The target was an ABC transporter domain-containing protein from Fusobacterium.

Target sequence: MLLTVEDLTKIYIKKKILNNVSFSVKKGEIFGVLGKSGAGKSSIGKILLQLLKPTTGTILFEGKALSEVPRKDIQAIFQDPYSALNPSLKIGETLEEPLIANGISQKEKRRKKVEETLVKVGLLESDYEKYPEELSGGQQQRVCIAGAIILSPKLIICDEPIASLDLAIQVQILDLIHKINQEEGITFIFITHNLPAVYRIADRILLLYHGEVQEIQEVEEFFKNPKSDYGKKFLQTLNLIKNI

Starting minibinder sequence: MSNAEKLKLQIEKYKKLKQEAEEEFEKYLKEQKAKPDFSEDNPEFVEVKDEYEDIDGYHENQVLYLQYKLDGLQ

The two are predicted to dock like this:
Amino acid sequence: MLLTVEDLTKIYIKKKILNNVSFSVKKGEIFGVLGKSGAGKSSIGKILLQLLKPTTGTILFEGKALSEVPRKDIQAIFQDPYSALNPSLKIGETLEEPLIANGISQKEKRRKKVEETLVKVGLLESDYEKYPEELSGGQQQRVCIAGAIILSPKLIICDEPIASLDLAIQVQILDLIHKINQEEGITFIFITHNLPAVYRIADRILLLYHGEVQEIQEVEEFFKNPKSDYGKKFLQTLNLIKNI
Amino acid sequence: MSNAEKLKLQIEKYKKLKQEAEEEFEKYLKEQKAKPDFSEDNPEFVEVKDEYEDIDGYHENQVLYLQYKLDGLQ
């Protein structure tokens, strides 16, 4: 197991936003966290990124307490790529910054790593020299993904990473995430309300409702035979749309 | 400007947007509560409240994400 979460509870202003959430994630897995707005999905992501402290519960990452995990090992992709790119800098300069912060002092090593990472996300080595304004919205999102993978993390938290993208770009980014998972072996936790996205790339899903785990299943089994009353209801709504 | 400076400016931008949306909703809430037929279950009120909560959550997430990125540069 890469990650083990046991009895995770978060109370905010006397309200339980997470109530005894337990799950585990395997190395190299794409693990979906699915639920509607207000279900507590983002709080799980924030806790794993150490942006929010749990009230109670145990989190082990490779058998270590979360506080002992180097920042470089857990990275994140969020929904708004424009917030990550500085228009005054070449994208190569922006992508070198996490390397500098993590002690890679030789410019030649940083440039080589940036160029390799650009290729991994489907861009060109020469895109190093471009400013964000020279890139499409899809290319800018690929640069943000490059920023998340450049430190060779063990886990990436994706919090609604496609919510702001048009439909065609969404598919391209999902396929890129899947490709990176397969080729680099990086583990993903994919937090979303988008059921088709989860179906496309996730291995297993956790269905969350009002801070409580409703079920955890392999994605194909969830679609064939949901176990919880909420899961049945959730898929029934989707099937109704398809029958219209 | 440096990426750290850009991130700090963006953080302040979203904090301001979050505060402005909160003030706007509080004004709306005060106006609605002054009505003799006010109900928290009114479908129009629920819709406006839900939209505010989505906007507030978006702004808070942007602040946290930007702070996360800023911390990673230091």

All structures and effects on binding described here were computed, not measured.

## Round 1: position 61

Edited by Asn61→Gln, the binder was predicted to bind less strongly than the start, which remained the working design. Asn61, on the binder's second helix, had hydrogen-bonded to target Lys46. Glutamine carries the same amide one carbon farther out, perhaps too far, but the variant could not be placed reliably enough to tell.

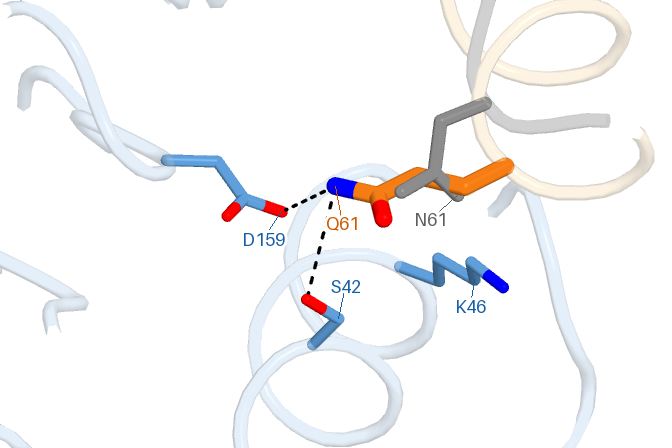
Asn61→Gln, with the old side chain gray, the new one orange, and target Ser42, Lys46 and Asp159 blue. Each close-up shows one of several predicted models, with close polar atoms joined by dashes; only those that persist from model to model count as bonds in the text.

## Round 2: positions 3, 60 and 68

Under Asn3→His/Glu60→Gln/Tyr68→Gln, predicted affinity went down, and the edits were dropped. Asn3, on the first helix, had hydrogen-bonded to target Asn86, Thr94 and Glu97. On the second, Glu60 had only grazed target Lys46, while Tyr68 had lain against Leu49, Leu51 and Arg71. With no dependable structure for the variant, no single edit could be blamed.

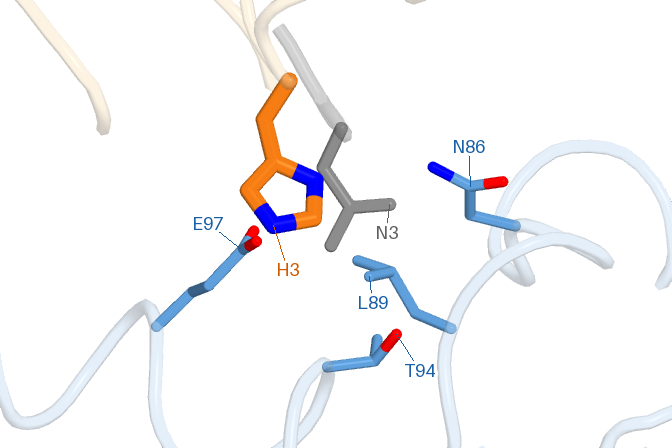
Asn3→His, overlaid on the earlier pose, near target Asn86, Thr94 and Glu97.

## Round 3: position 68

Tyr68→Ile was expected to lower affinity and was not kept. Besides its packing, the tyrosine had hydrogen-bonded to the backbone of target Ile74. The variant's placement was uncertain, but branched isoleucine, with neither a flat ring nor a polar tip, may have fitted this site poorly.

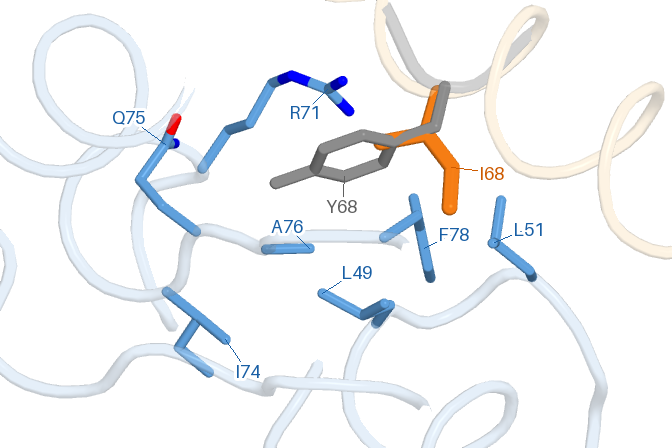
Tyr68→Ile, overlaid on the earlier pose, near target Leu49, Leu51, Arg71 and Ile74.

## Round 4: position 6

Lys6→Trp was flagged as probably much tighter, and this variant became the working design. On the first helix, both residues rested against target Leu85, Asn86 and Pro87 and hydrogen-bonded to the Ser83 backbone, though tryptophan gave up lysine's bond to the Leu85 backbone. Binder Leu66 also shifted from target Ser83 to Ala84. A broad, rigid ring likely covered this loop better than a flexible, charged chain.

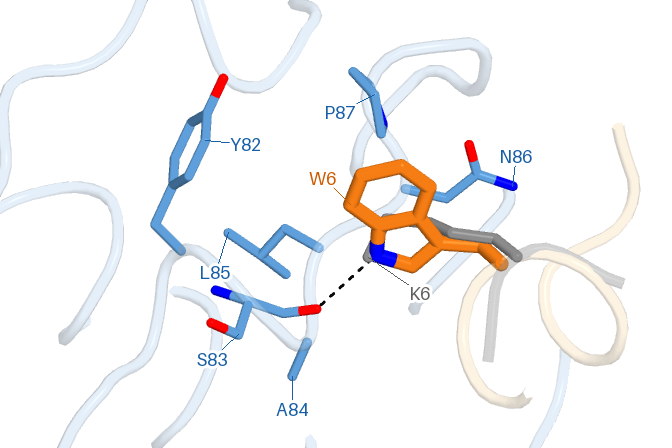
Lys6→Trp beside target Ser83, Leu85, Asn86 and Pro87.

## Round 5: positions 14, 61 and 66

Tyr14→Phe/Asn61→Arg/Leu66→Asn weakened modelled binding and was set aside. Without its hydroxyl, first-helix residue 14 lost a hydrogen bond to target Asp80 and leaned on Ser83. Arg61 bonded to target Gln79 instead of Ser42 and Lys46, and Asn66 scarcely reached target Ala84, where leucine had packed. Any of these losses could have mattered.

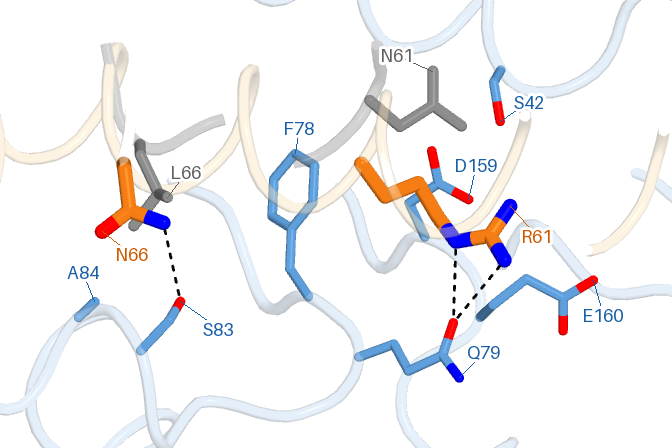
Asn61→Arg/Leu66→Asn near target Ser42, Gln79, Ser83 and Ala84.

## Round 6: position 65

With Tyr65→Arg in place, predicted binding was far weaker than for the working design, so tyrosine stayed. From the second helix, it had contacted target Leu49 and Phe78 and hydrogen-bonded to Asp159. Arginine still met Phe78 but bonded to Ser83 and the Asp80 backbone, while the binder's N-terminus lost backbone bonds to target Asn86 and Ser88. A charged group probably suited this partly nonpolar surface badly, despite its new hydrogen bonds.

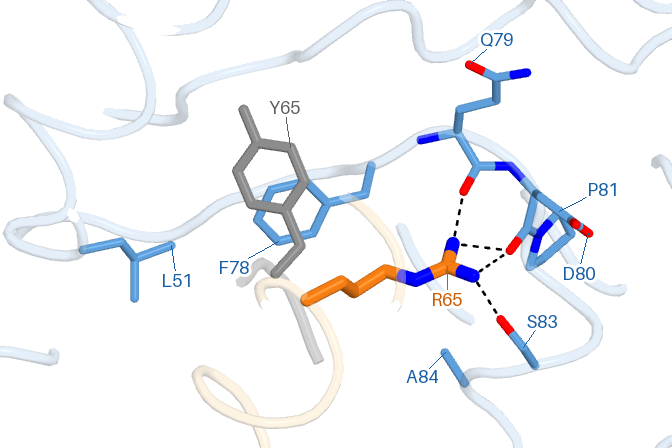
Tyr65→Arg among target Phe78, Asp80, Ser83 and Ala84.

## Round 7: position 6

Edited by Trp6→Tyr, the binder was predicted to bind about as strongly, and Trp6 was retained. Tyrosine preserved the contacts with target Ser83 and Leu85 through Pro87, adding packing against Ala84 and a bond to the Leu85 backbone. Either aromatic ring apparently served this loop.

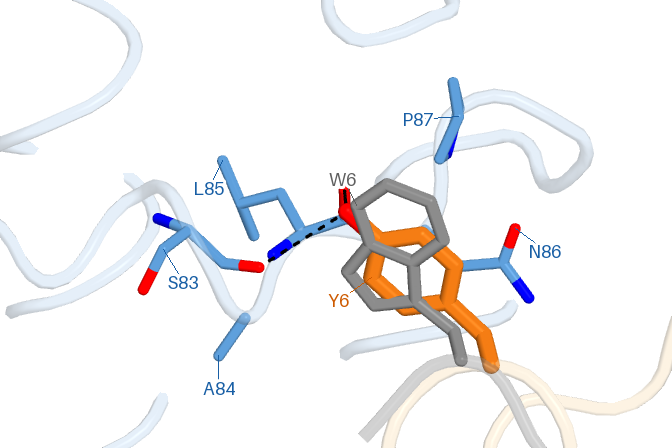
Trp6→Tyr beside target Ser83 through Pro87.

## Round 8: position 1

Under Met1→Phe, computed affinity held steady, and methionine remained. Both versions of this terminal loop residue bonded to target Asn86 and Ser88 through their own backbone, which likely explained why the side chain mattered little.

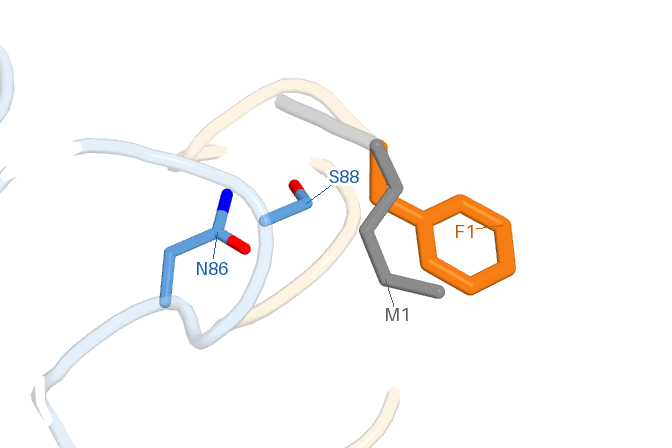
Met1→Phe near target Asn86 and Ser88.

## Round 9: positions 65, 69 and 72

Tyr65→Met/Lys69→Ser/Gly72→Ser, all on the second helix, was expected to leave affinity intact and was not adopted. Met65 lost target Leu49 and Asp159 but lay against Phe78, Asp80, Pro81 and Ala84. Ser69 gave up lysine's contact with target Phe78, and residue 72 stayed peripheral. Flexible, nonpolar methionine may have stood in for the ring, or new bonds from binder Gln62 to the target backbone may have compensated.

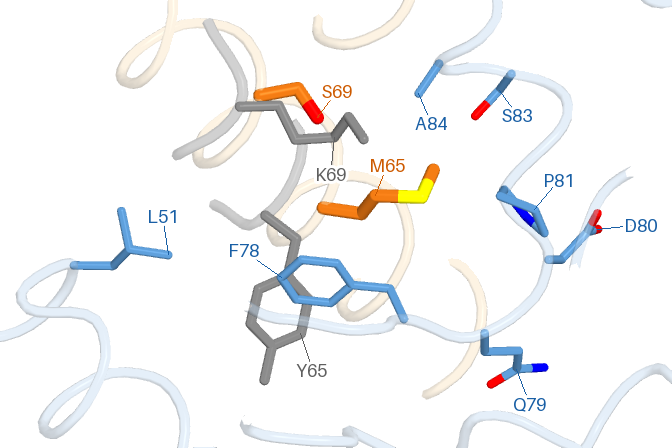
Tyr65→Met/Lys69→Ser near target Phe78, Asp80, Pro81 and Ala84.

## Round 10: positions 3, 6 and 64

Asn3→Tyr/Trp6→Met/Leu64→Gln was flagged as probably indistinguishable from the working design, which stood. Tyr3 traded asparagine's hydrogen bonds for one to the target Ala84 backbone and rested on Thr94 and Glu97. Met6 lost target Ser83 and Pro87 but gained Ala84, and Gln64 met target Lys46 as leucine had. Gains and losses may have cancelled, so the edits were not necessarily neutral individually.

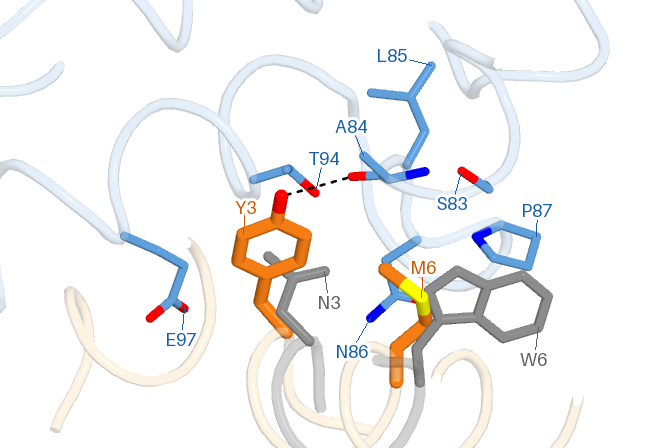
Asn3→Tyr/Trp6→Met near target Ala84, Asn86, Thr94 and Glu97.

## Round 11: positions 6, 10 and 68

Trp6→Met/Gln10→Leu/Tyr68→Asn greatly weakened predicted binding and was discarded. Met6 again lacked the contacts with target Ser83 and Pro87. On the first helix, Gln10 had brushed target Ser83, whereas Leu10 found no lasting partner. Asn68 touched target Leu51 and bonded to Arg71 but lost Leu49 and Ile74. Removing both large rings may have been costly, though each edit's share was unknown.

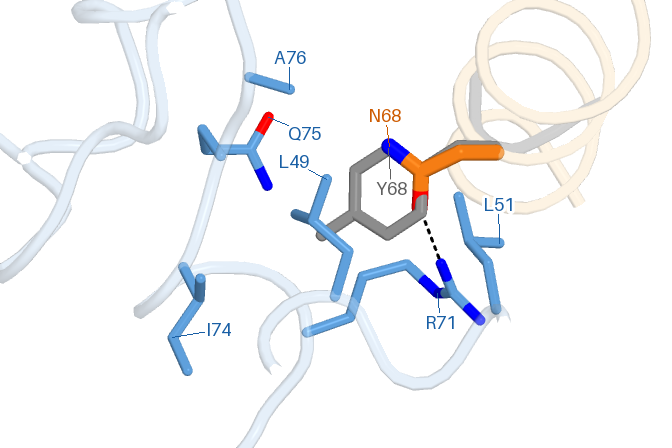
Tyr68→Asn among target Leu49, Leu51, Arg71 and Ile74.

## Round 12: positions 54, 61 and 65

With Asp54→Leu/Asn61→Asp/Tyr65→Gln in place, modelled binding was weaker, and the working design was left alone. Leu54, on the second helix, could not make aspartate's hydrogen bond to target Ser37, and Gln65 kept only target Phe78 of tyrosine's partners. Asp61 replaced asparagine's hydrogen bonds with a salt bridge to target Lys46, evidently not enough to rescue the combination.

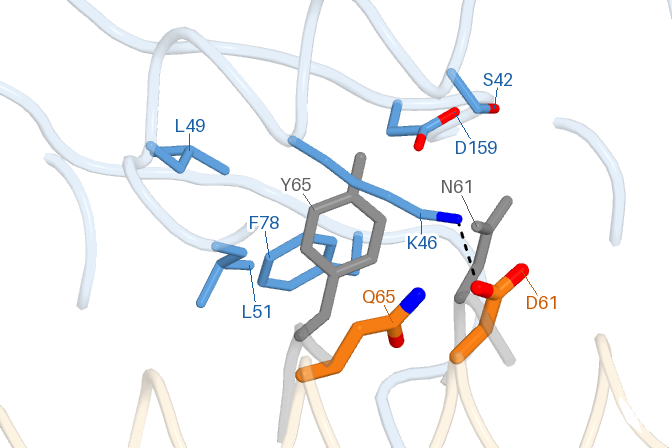
Asn61→Asp/Tyr65→Gln near target Ser42, Lys46, Phe78 and Asp159.

## Round 13: position 14

Edited by Tyr14→His, the binder was expected to bind about as strongly, so Tyr14 stayed. Histidine hydrogen-bonded to target Ser83 where tyrosine had reached Asp80, seemingly an even exchange between polar rings.

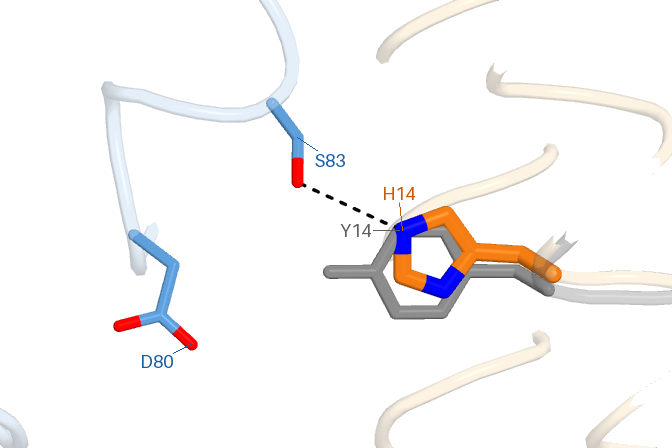
Tyr14→His beside target Asp80 and Ser83.

## Round 14: positions 64, 68 and 69

Under Leu64→Met/Tyr68→Asn/Lys69→Ile, predicted affinity went up, and all three edits joined Trp6 in the working design. Met64 kept the contact with target Lys46 and extended to Leu51, while Ile69 took over lysine's packing against target Phe78. Asn68 again held only target Leu51 and Arg71. Nonpolar packing on either side may have offset the missing ring, but no edit was isolated. Since Asn68 also appeared in round 11, its companions evidently mattered.

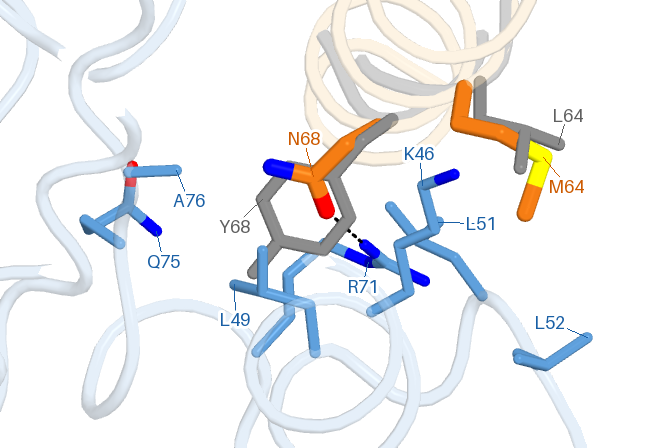
Leu64→Met/Tyr68→Asn near target Lys46, Leu49, Leu51 and Arg71.

## Round 15: positions 10, 65 and 71

Gln10→Phe/Tyr65→Leu/Asp71→Val was expected to lower affinity sharply and was rejected. Gln10 had rested on target Ser83, Tyr65 had engaged target Leu49, Ala76, Phe78 and Asp159, and Asp71, late in the second helix, had formed a salt bridge with target Arg71. No trustworthy arrangement emerged for the variant, leaving the cause unresolved.

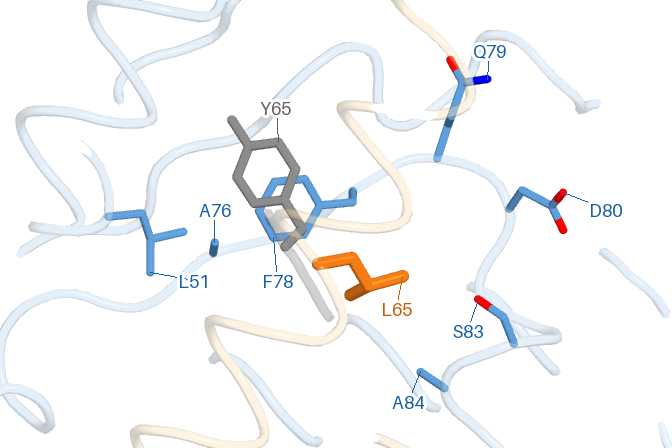
Tyr65→Leu near target Ala76, Phe78 and Asp80.

## Round 16: position 68

Asn68→Phe was flagged as probably level with the working design, which kept Asn68. The ring replaced asparagine's limited contacts with a broad footprint on target Leu49, Leu51, Arg71, Gln75 and Ala76. Binder Tyr65 meanwhile lost Leu49 and Ala76, so the packing may have been redistributed more than increased.

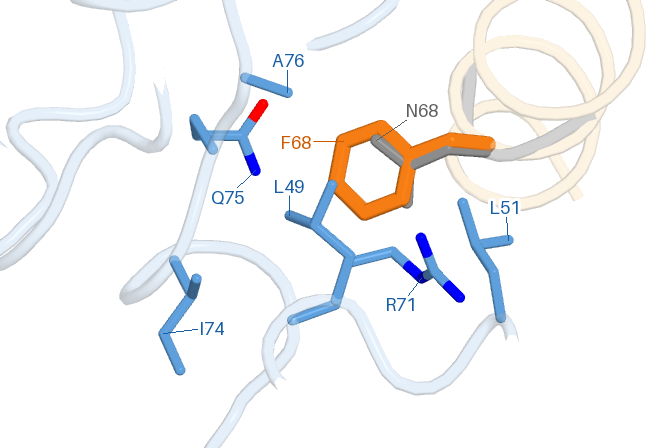
Asn68→Phe among target Leu49, Leu51, Arg71, Gln75 and Ala76.

## Round 17: positions 60, 64 and 68

Glu60→Gln/Met64→Asp/Asn68→Phe strengthened predicted binding and was carried forward. Asp64 gave up target Leu51 but formed a salt bridge with Lys46, which residue 60 still only skimmed. Phe68 packed as in round 16, where alone it had made little difference. The new charge pair was thus a plausible explanation, though it was never separated from the other edits.

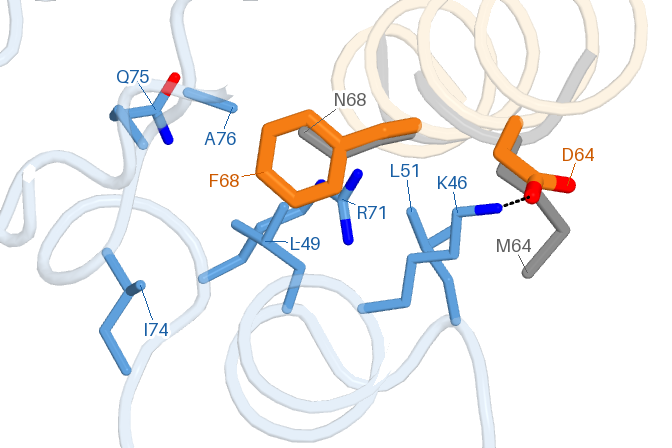
Met64→Asp/Asn68→Phe near target Lys46, Leu49, Leu51 and Arg71.

## The best design

The round 17 variant ranked highest, with predicted binding far stronger than the start's. It carried Lys6→Trp/Glu60→Gln/Leu64→Asp/Tyr68→Phe/Lys69→Ile.

Final sequence: MSNAEWLKLQIEKYKKLKQEAEEEFEKYLKEQKAKPDFSEDNPEFVEVKDEYEDIDGYHQNQVDYLQFILDGLQ

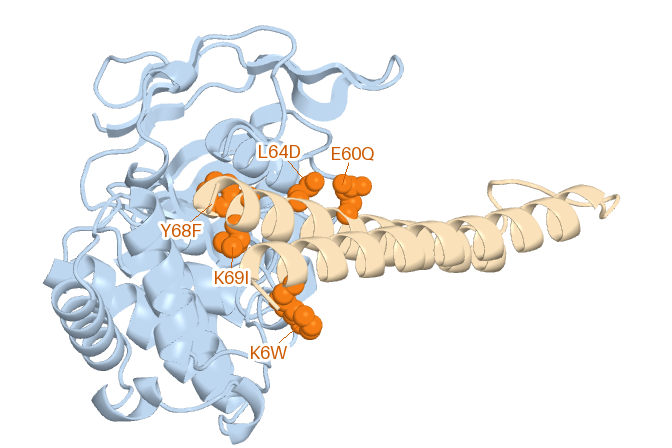
The final complex, with the target pale blue, the binder pale orange and side chains differing from the start as orange spheres.

## What this target wants from a binder

The predictions most clearly favored an aromatic residue, tryptophan or tyrosine, at binder position 6 against the target loop from Ser83 to Pro87. Nearby, binder Asn3 supplied hydrogen bonding, while positions 1 and 14 tolerated the single edits tried.

On the second helix, they favored Tyr65 against target Phe78, with methionine tolerated in one combination. Position 68 accepted tyrosine, phenylalanine or, in suitable company, asparagine beside target Leu51 and Arg71. Target Lys46 was best served by short polar or acidic side chains, Asn61 and Asp64, although support for Asp64, like that for Gln60 and Ile69, came only from combined edits.

The predictions argued against lysine at binder position 6, glutamine at 61, arginine at 65 and isoleucine at 68. More tentatively, because several edits came together, they disfavored glutamine or leucine at 65, arginine at 61, and giving up Asp54, Leu66 or Asp71.